The starting design was a 112-residue nanobody that sat against a nitrilase-related carbon-nitrogen hydrolase from Halobacteria, mainly through CDR2 and the neighboring framework. All structures and outcomes here were computed predictions, and none was tested by experiment.

Target: MRMRQVATCQFEPAVGDTDSNIASIEKFARDLPDAVEFTVFPELCVTGYDLDIVQTQQFSIPGSMTERLSEVAHATETDLVVGLPEADGDSVYNSLVYISKSGVEATYRKQKLWGDEADQFDAGTTPVTVETSIGTLDYCCVTT

Starting design: EVQLVESGGGLVQAGGSLRLSCVASGITSGLYNMAWYRQPPGNERDWVATIVGNMLGYADSVKGRFTVSRDNAKNTLYLQMNSLEPEDTATYYCWDIDLKIWGQGTLVTVSS

This is the structural model for those sequences.
């Protein structure tokens, strides 16, 4: 049996173009070998890292964007850890979402905000751990 | 007909660096979707790194130490390997994802 792997993806998202960014996530995930169990994508990769864009592009979790990403996870047979701006009431979070073909498994809200992030986001207050196919994932250890 | 030829392998001490090259010959539309694999002695071929368009992917075991890159003008894929460990000893292969072809491999041996 082949050793199971985690992939980390580095790409420069198209700022403000969520359709292009989701297509990139899907293309990357489709081309990974079967041994890769899940892939970690960049912070805020759905919108690009642009704090002005975040003011106008925010997503409920769960919601239509996480449903699209769950369809990608299903089509590519890999779980996804994806960054996106989360709207929850009047609050906006810099969130990482663990998504499987079954939907949202966990959501982590960035707790330590840097510089201008504190002007745009609220800080998360809850540590998160997630059970994955290859063990328990501590969400704060996945992001930087 | 497209062929992939790896080079740059050799013997290196732990902590050292090597840069592998994979040169494509023949008519190609570009090296947009490529990967590096490695086969340790007596083991199966394992995924190492992927470049898909502008996206770079790394196995957790090499993240931060290895960098994949591409020079389309030279039809060449690179793997920069830093902080090499004995566990990195393997034959390294490039793989064209779209054409589904392997290179012939280049041996990397990392001594302790």
């Amino acid at each position: 049996m082949r050793m199971r792997q985690v992939a980390t993806c580095q790409f420069e998202p198209a700022v403000g173009d969520t359709d292009s960014n989701i297509a990139s996530i899907e293309k990357f995930a489709r081309d990974l070998p079967d041994a890769v169990e899940f892939t970690v994508f960049p912070e805020l990769c759905v919108t690009g890292y642009d704090l002005d864009i975040v003011q106008t592009q925010q997503f409920s979790i769960p919601g239509s964007m996480t449903e699209r990403l769950s369809e990608v996870a299903h089509a590519t047979e890999t779980d996804l850890v994806v960054g996106l701006p989360e709207a929850d009431g009047d609050s906006v979070y810099n969130s990482l979402v663990y998504i499987s073909k079954s939907g949202v498994e966990a959501t982590y809200r960035k707790q330590k905000l840097w510089g201008d992030e504190a002007d745009q986001f609220d800080a998360g207050t809850t540590p998160v751990t997630v059970e994955t196919s290859i063990g328990t994932l501590d969400y704060c250890c996945v992001t930087t | 007909e497209v062929q992939l030829v790896e080079s740059g392998g050799g013997l290196v001490q732990a902590g050292g660096s090597l840069r592998l090259s994979c040169v494509a010959s023949g008519i190609t539309s570009g090296l947009y979707n490529m990967a590096w694999y490695r086969q340790p002695p007596g083991n199966e071929r394992d995924w190492v790194a992927t470049i898909v368009g502008n996206m770079l992917g790394y196995a957790d075991s090499v993240k931060g130490r290895f960098t994949v890159s591409r020079d389309n003008a030279k039809n060449t894929l690179y793997l920069q390997m830093n902080s090499l460990e004995p566990e990195d000893t393997a034959t390294y292969y490039c793989w064209d994802i779209d054409l589904k072809i392997w290179g012939q491999g280049t041996l990397v041996t990392v001594s302790s």

Numbering is sequential along each chain, not by an antibody scheme. Binder L56, Y58 and D60 paired backbone to backbone with target Q10, T8 and V6, much like adjacent strands. Binder W47 hydrogen-bonded to target Q5 and lay against A7, L32, P33 and V36. Binder M55 touched target F11 and the helix residues S24, K27 and F28, while binder E44 formed a salt bridge with target R2.

## Round 1: positions 52 and 56

Relative to the starting design, V to M at position 52 with L to T at 56 seemed, in the prediction, to favor complex formation. In CDR2, the longer M52 reached beyond target K27 to F28 and D31. The polar T56 kept the backbone pairing with target Q10 and added a hydrogen bond to it, and binder T50 settled against target F28. Either substitution could have helped, and both entered the running best.

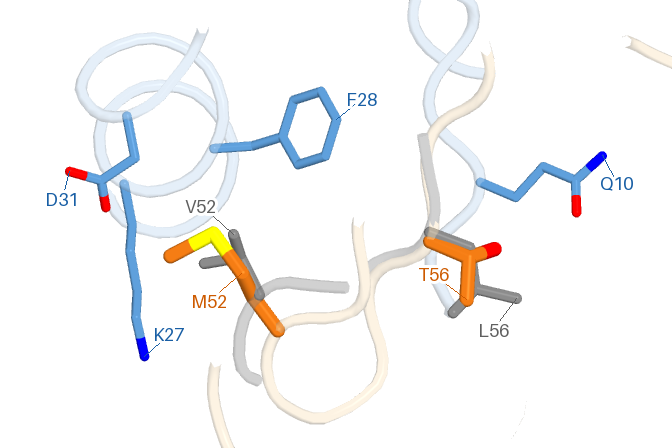
L to T at 56 and V to M at 52 near target Q10, K27, F28 and D31, with old side chains gray, new ones orange and target residues blue. In every panel, a dashed line is a polar contact in that particular model; the text follows the consensus of the predictions, so the two can differ.

## Round 2: positions 56, 57 and 97

Applied to this binder, T to P at position 56, G to A at 57 and I to V at 97 were predicted to be very detrimental to binding. No reliable complex emerged. Proline lacks an amide hydrogen and may have disrupted the pairing with target Q10, but its effect was not isolated.

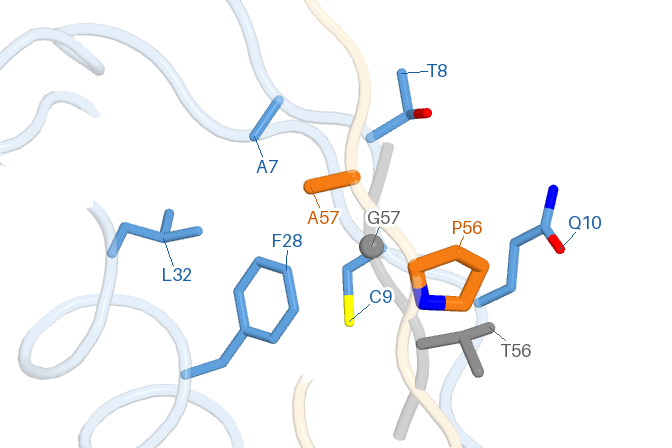
T to P at 56 and G to A at 57 near target T8, C9, Q10 and F28.

## Round 3: positions 57 and 59

All told, the variant with G to V at position 57 and A to V at 59 was predicted to bind far more weakly. Binder G57 had only grazed target T8, C9 and F28, and binder A59 had brushed Q5 and V6. The variant could not be placed with confidence, so crowding by either valine was only a possibility.

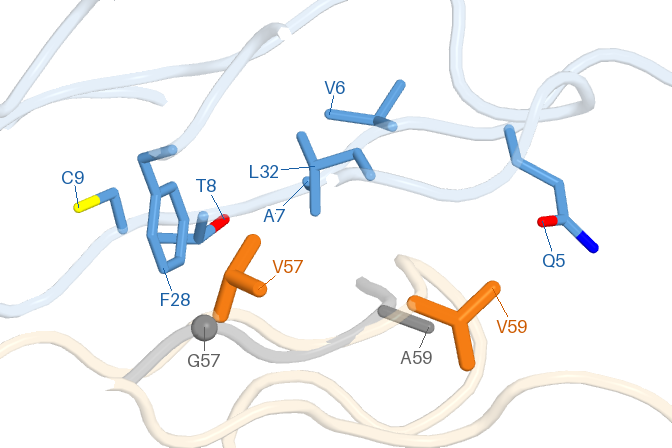
G to V at 57 and A to V at 59 near target Q5, V6, T8 and F28.

## Round 4: positions 57 and 97

The computed binding call for G to A at position 57 with I to L at 97 was a large loss. Binder I97, in CDR3, had rested on target D31, and the new contacts were unresolved. Replacing G57 was common to the losses so far, suggesting little room there.

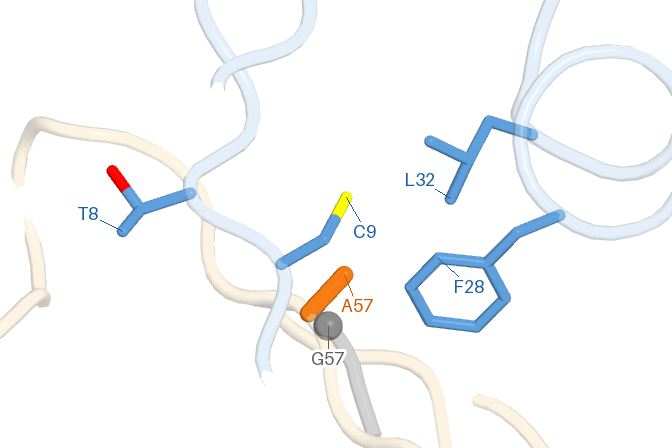
G to A at 57 near target T8, C9, F28 and L32.

## Round 5: positions 29, 52 and 56

With S to H at position 29, M to K at 52 and T to K at 56, the complex was predicted to hold more tightly than the running best. Binder K52 hydrogen-bonded to the backbone of target K27, F28 and R30, plausibly because its amino group suited exposed carbonyls at a helix end. K56 retained the backbone pairing, and H29 in CDR1 made no lasting contact.

Binder Y37 and Y58 gained packing against target P33 and Q10. The E44 salt bridge dropped out, as did the contacts of binder W47 and I97 with target L32 and D31. All three substitutions were carried forward.

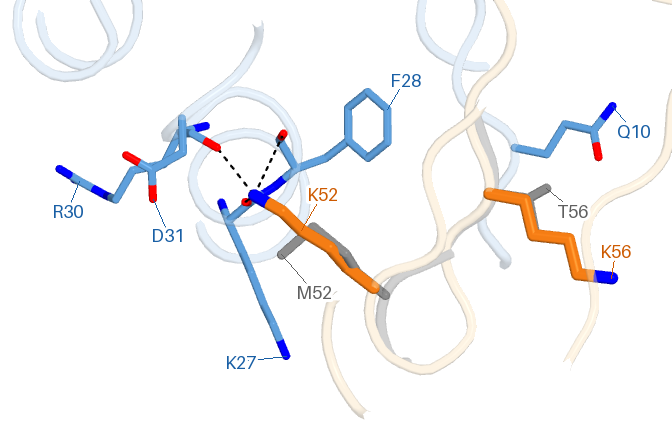
M to K at 52 and T to K at 56 near target Q10, K27, F28 and R30.

## Round 6: positions 55 and 58

Relative to the running best, M to Y at position 55 with Y to E at 58 was predicted to strongly disfavor complex formation. No dependable arrangement was found. A rigid ring may have fitted poorly where methionine had met target F11 and the helix, or glutamate may have forfeited the packing against target Q10.

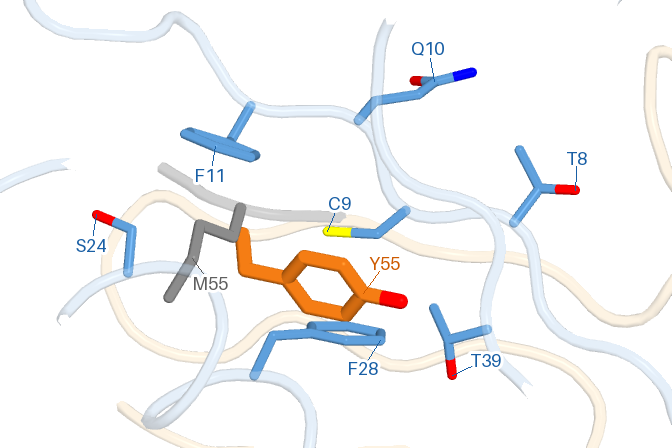
M to Y at 55, overlaid on the earlier design's pose, near target F11, S24 and F28.

## Round 7: positions 32 and 59

Applied to this binder, Y to D at position 32 with A to V at 59 was predicted to be beneficial for binding. The larger V59 packed against target Q5, which alanine had only brushed, while position 32 in CDR1 had no stable contact before or after. Better packing was the visible explanation, though D32 may have contributed. Both were kept, and the tolerance of V59 pointed toward V57 as the trouble in round 3.

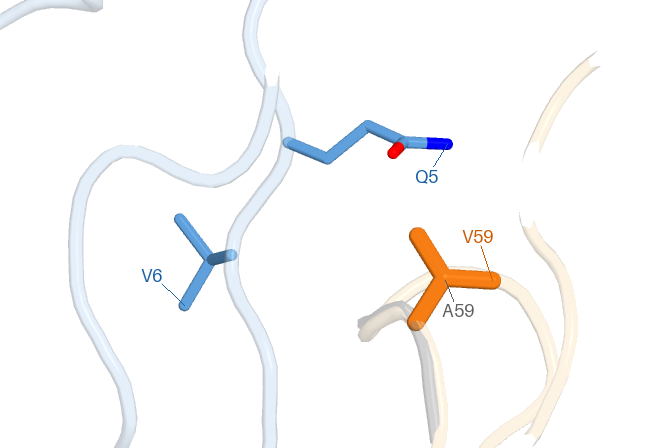
A to V at 59 near target Q5 and V6.

## Round 8: positions 32 and 52

All told, the variant with D to H at position 32 and K to R at 52 was expected to bind more weakly. Binder R52 formed a salt bridge with target D31 but gave up lysine's hydrogen bonds to the target backbone. H32 made no steady contact, and packing elsewhere showed both gains and losses. The salt bridge was apparently a poor trade, and the running best stood.

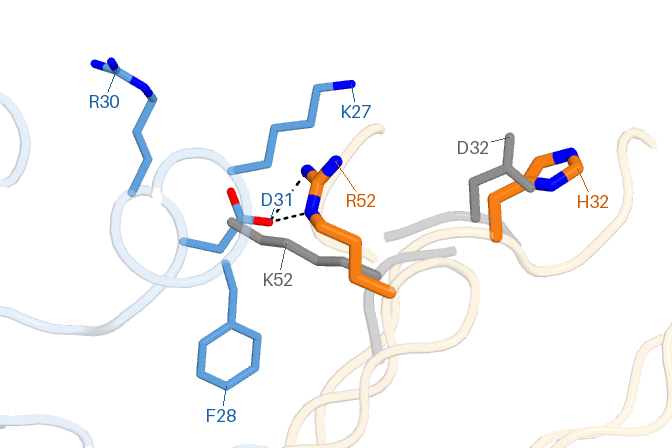
K to R at 52 and D to H at 32, with target K27, F28, R30 and D31.

## Round 9: positions 55 and 56

The predicted binding call for M to Q at position 55 with K to N at 56 was a large loss. Binder Q55 still touched target F11, S24 and F28 and hydrogen-bonded to the S24 backbone, but left K27. N56 preserved the backbone pairing. A polar amide among aromatic rings probably cost more in lost hydration than its hydrogen bond repaid.

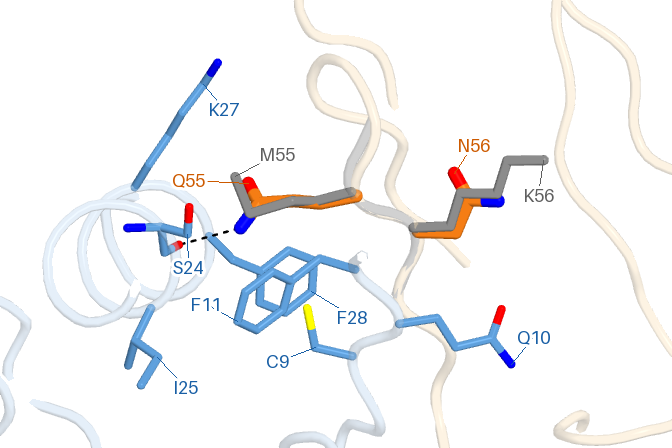
M to Q at 55 and K to N at 56 near target Q10, F11, S24 and F28.

## Round 10: positions 52, 57 and 59

With K to R at position 52, G to A at 57 and V to A at 59, the modelled complex held far less tightly than the running best. Binder R52 again exchanged backbone hydrogen bonds for a salt bridge with target D31, and A59 withdrew from target Q5. Binder A57 packed against target F28, showing that a methyl group could be accommodated, though perhaps with strain.

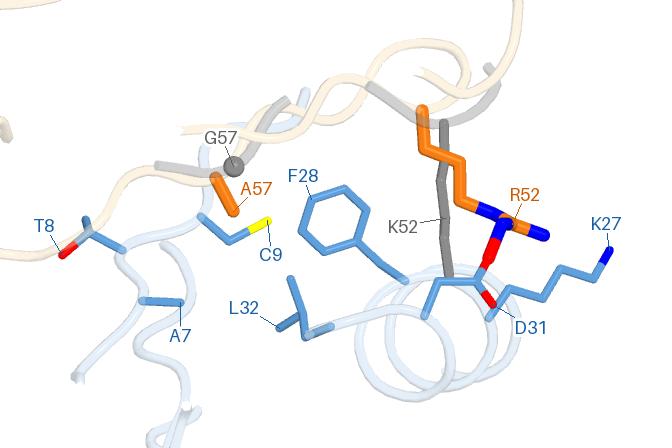
K to R at 52 and G to A at 57 near target K27, F28 and D31.

## Round 11: positions 54, 58 and 59

Relative to the running best, N to G at position 54, Y to N at 58 and V to F at 59 were predicted to greatly disfavor complex formation. Position 54 remained marginal, N58 added a hydrogen bond to target T8, and F59 reached target M3 as well as Q5. However, binder T50 and K52 lost their packing against target F28 and K27. These mixed changes did not clearly explain so large a loss.

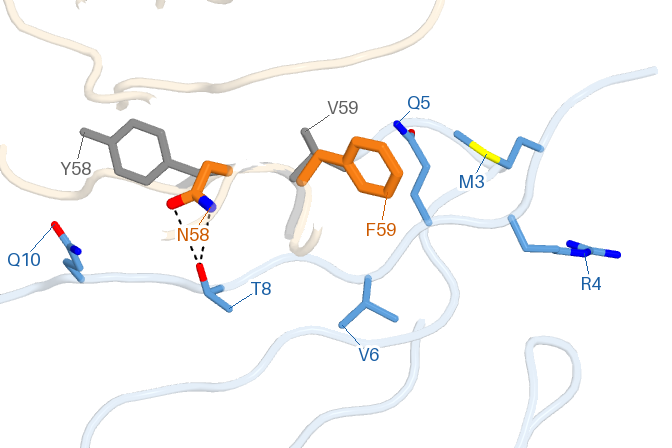
Y to N at 58 and V to F at 59 near target M3, Q5 and T8.

## Round 12: positions 57 and 58

Applied to this binder, G to N at position 57 with Y to V at 58 was predicted to be highly detrimental to binding. The structure was too uncertain to read. Asparagine may have crowded the target strand beside the backbone pairing of binder position 58 with target T8.

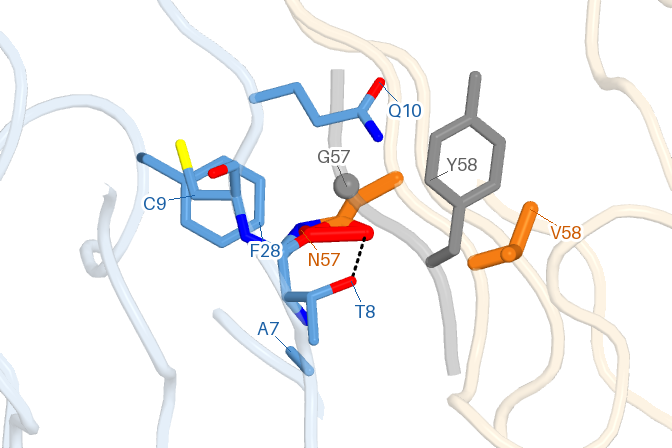
G to N at 57 and Y to V at 58 near target T8, C9, Q10 and F28.

## Round 13: positions 50, 54 and 57

All told, the variant with T to L at position 50, N to S at 54 and G to Y at 57 was predicted to bind much more weakly. It had no trustworthy placement. Binder T50 and G57 had both adjoined target F28, so enlarging them could have overfilled that space.

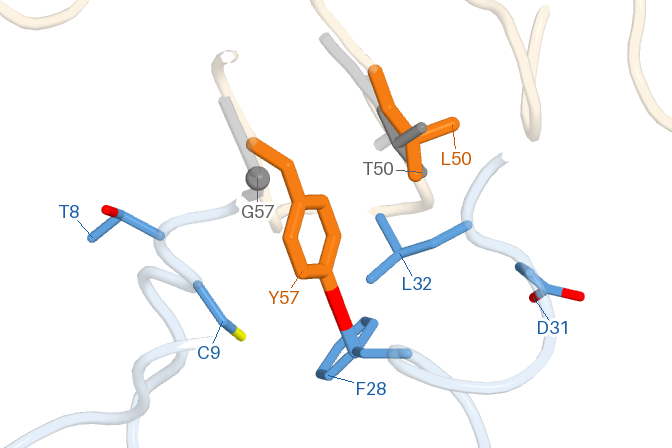
G to Y at 57 and T to L at 50 near target T8, C9 and F28.

## Round 14: positions 50 and 57

The computed binding call for T to D at position 50 with G to F at 57 was a heavy loss. New contacts could not be assigned. A charge beside target F28 and a ring in place of glycine were both plausible liabilities.

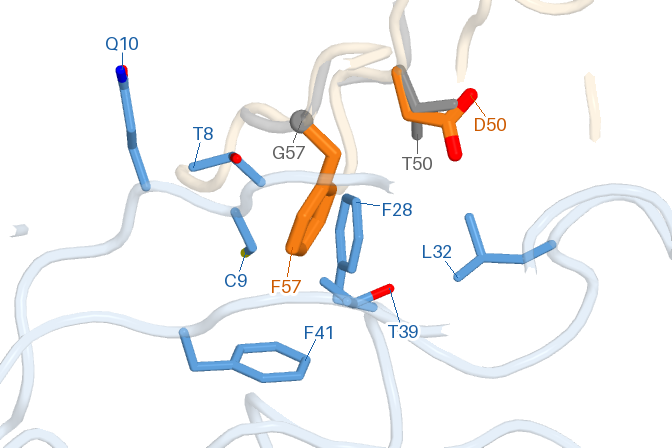
G to F at 57 and T to D at 50, overlaid on the earlier design's pose, near target C9, F28 and F41.

## Round 15: positions 52 and 57

With K to P at position 52 and G to F at 57, the complex was expected to hold far less tightly than the running best. Its geometry was uncertain, but proline could not have supplied lysine's hydrogen bonds, and phenylalanine again risked crowding.

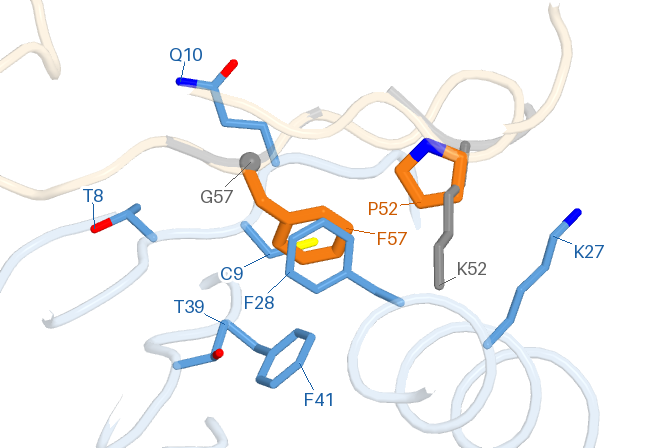
G to F at 57 and K to P at 52, overlaid on the earlier design's pose, near target C9, K27 and F28.

## Round 16: positions 50 and 57

Relative to the running best, T to S at position 50 with G to L at 57 was predicted to sharply disfavor complex formation. No convincing complex resulted. Serine was a mild change beside target F28, leaving leucine's bulk the likelier cause.

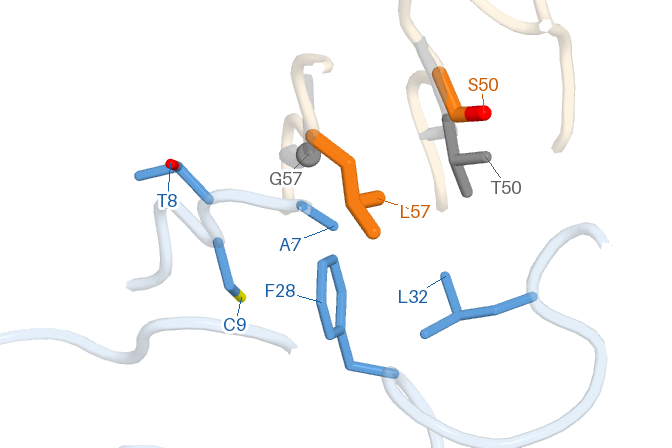
G to L at 57 and T to S at 50 near target T8, C9 and F28.

## The resulting design

The overall best came from round 7 and was predicted to bind far better than the start. It carried H29, D32, K52, K56 and V59, and its final model again showed the salt bridge between binder E44 and target R2.

Final design: EVQLVESGGGLVQAGGSLRLSCVASGITHGLDNMAWYRQPPGNERDWVATIKGNMKGYVDSVKGRFTVSRDNAKNTLYLQMNSLEPEDTATYYCWDIDLKIWGQGTLVTVSS

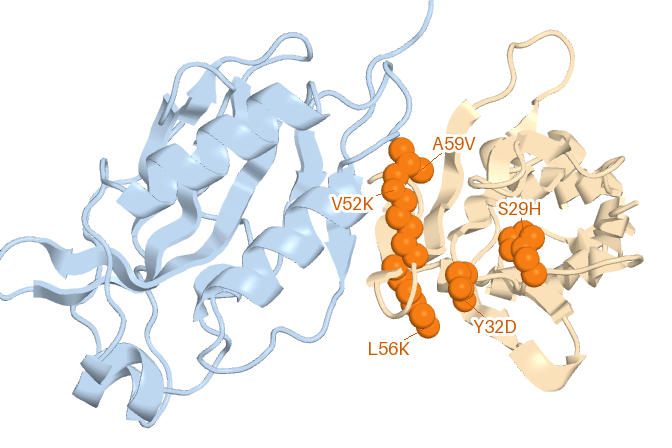
The whole final complex, with the target pale blue, the binder pale orange and side chains that differ from the start as orange spheres.

The predictions favored a binder whose backbone at 56, 58 and 60 paired with target Q10, T8 and V6, supported by the aromatic framework residues W47 and Y37. Along the target helix, they favored flexible, nonpolar methionine at 55, threonine at 50, and lysine at 52 to hydrogen-bond to the backbone. Position 56 accepted threonine or lysine, a medium-sized valine suited 59, and no variant lacking Y58 improved.

They argued against proline in the paired segment, glutamine or tyrosine at 55, and arginine in place of K52. Because substitutions always came in groups, these preferences remained inferences. The most consistent was to keep glycine at 57, between the target's strand and helix, since every variant with a side chain there was predicted to bind far more weakly.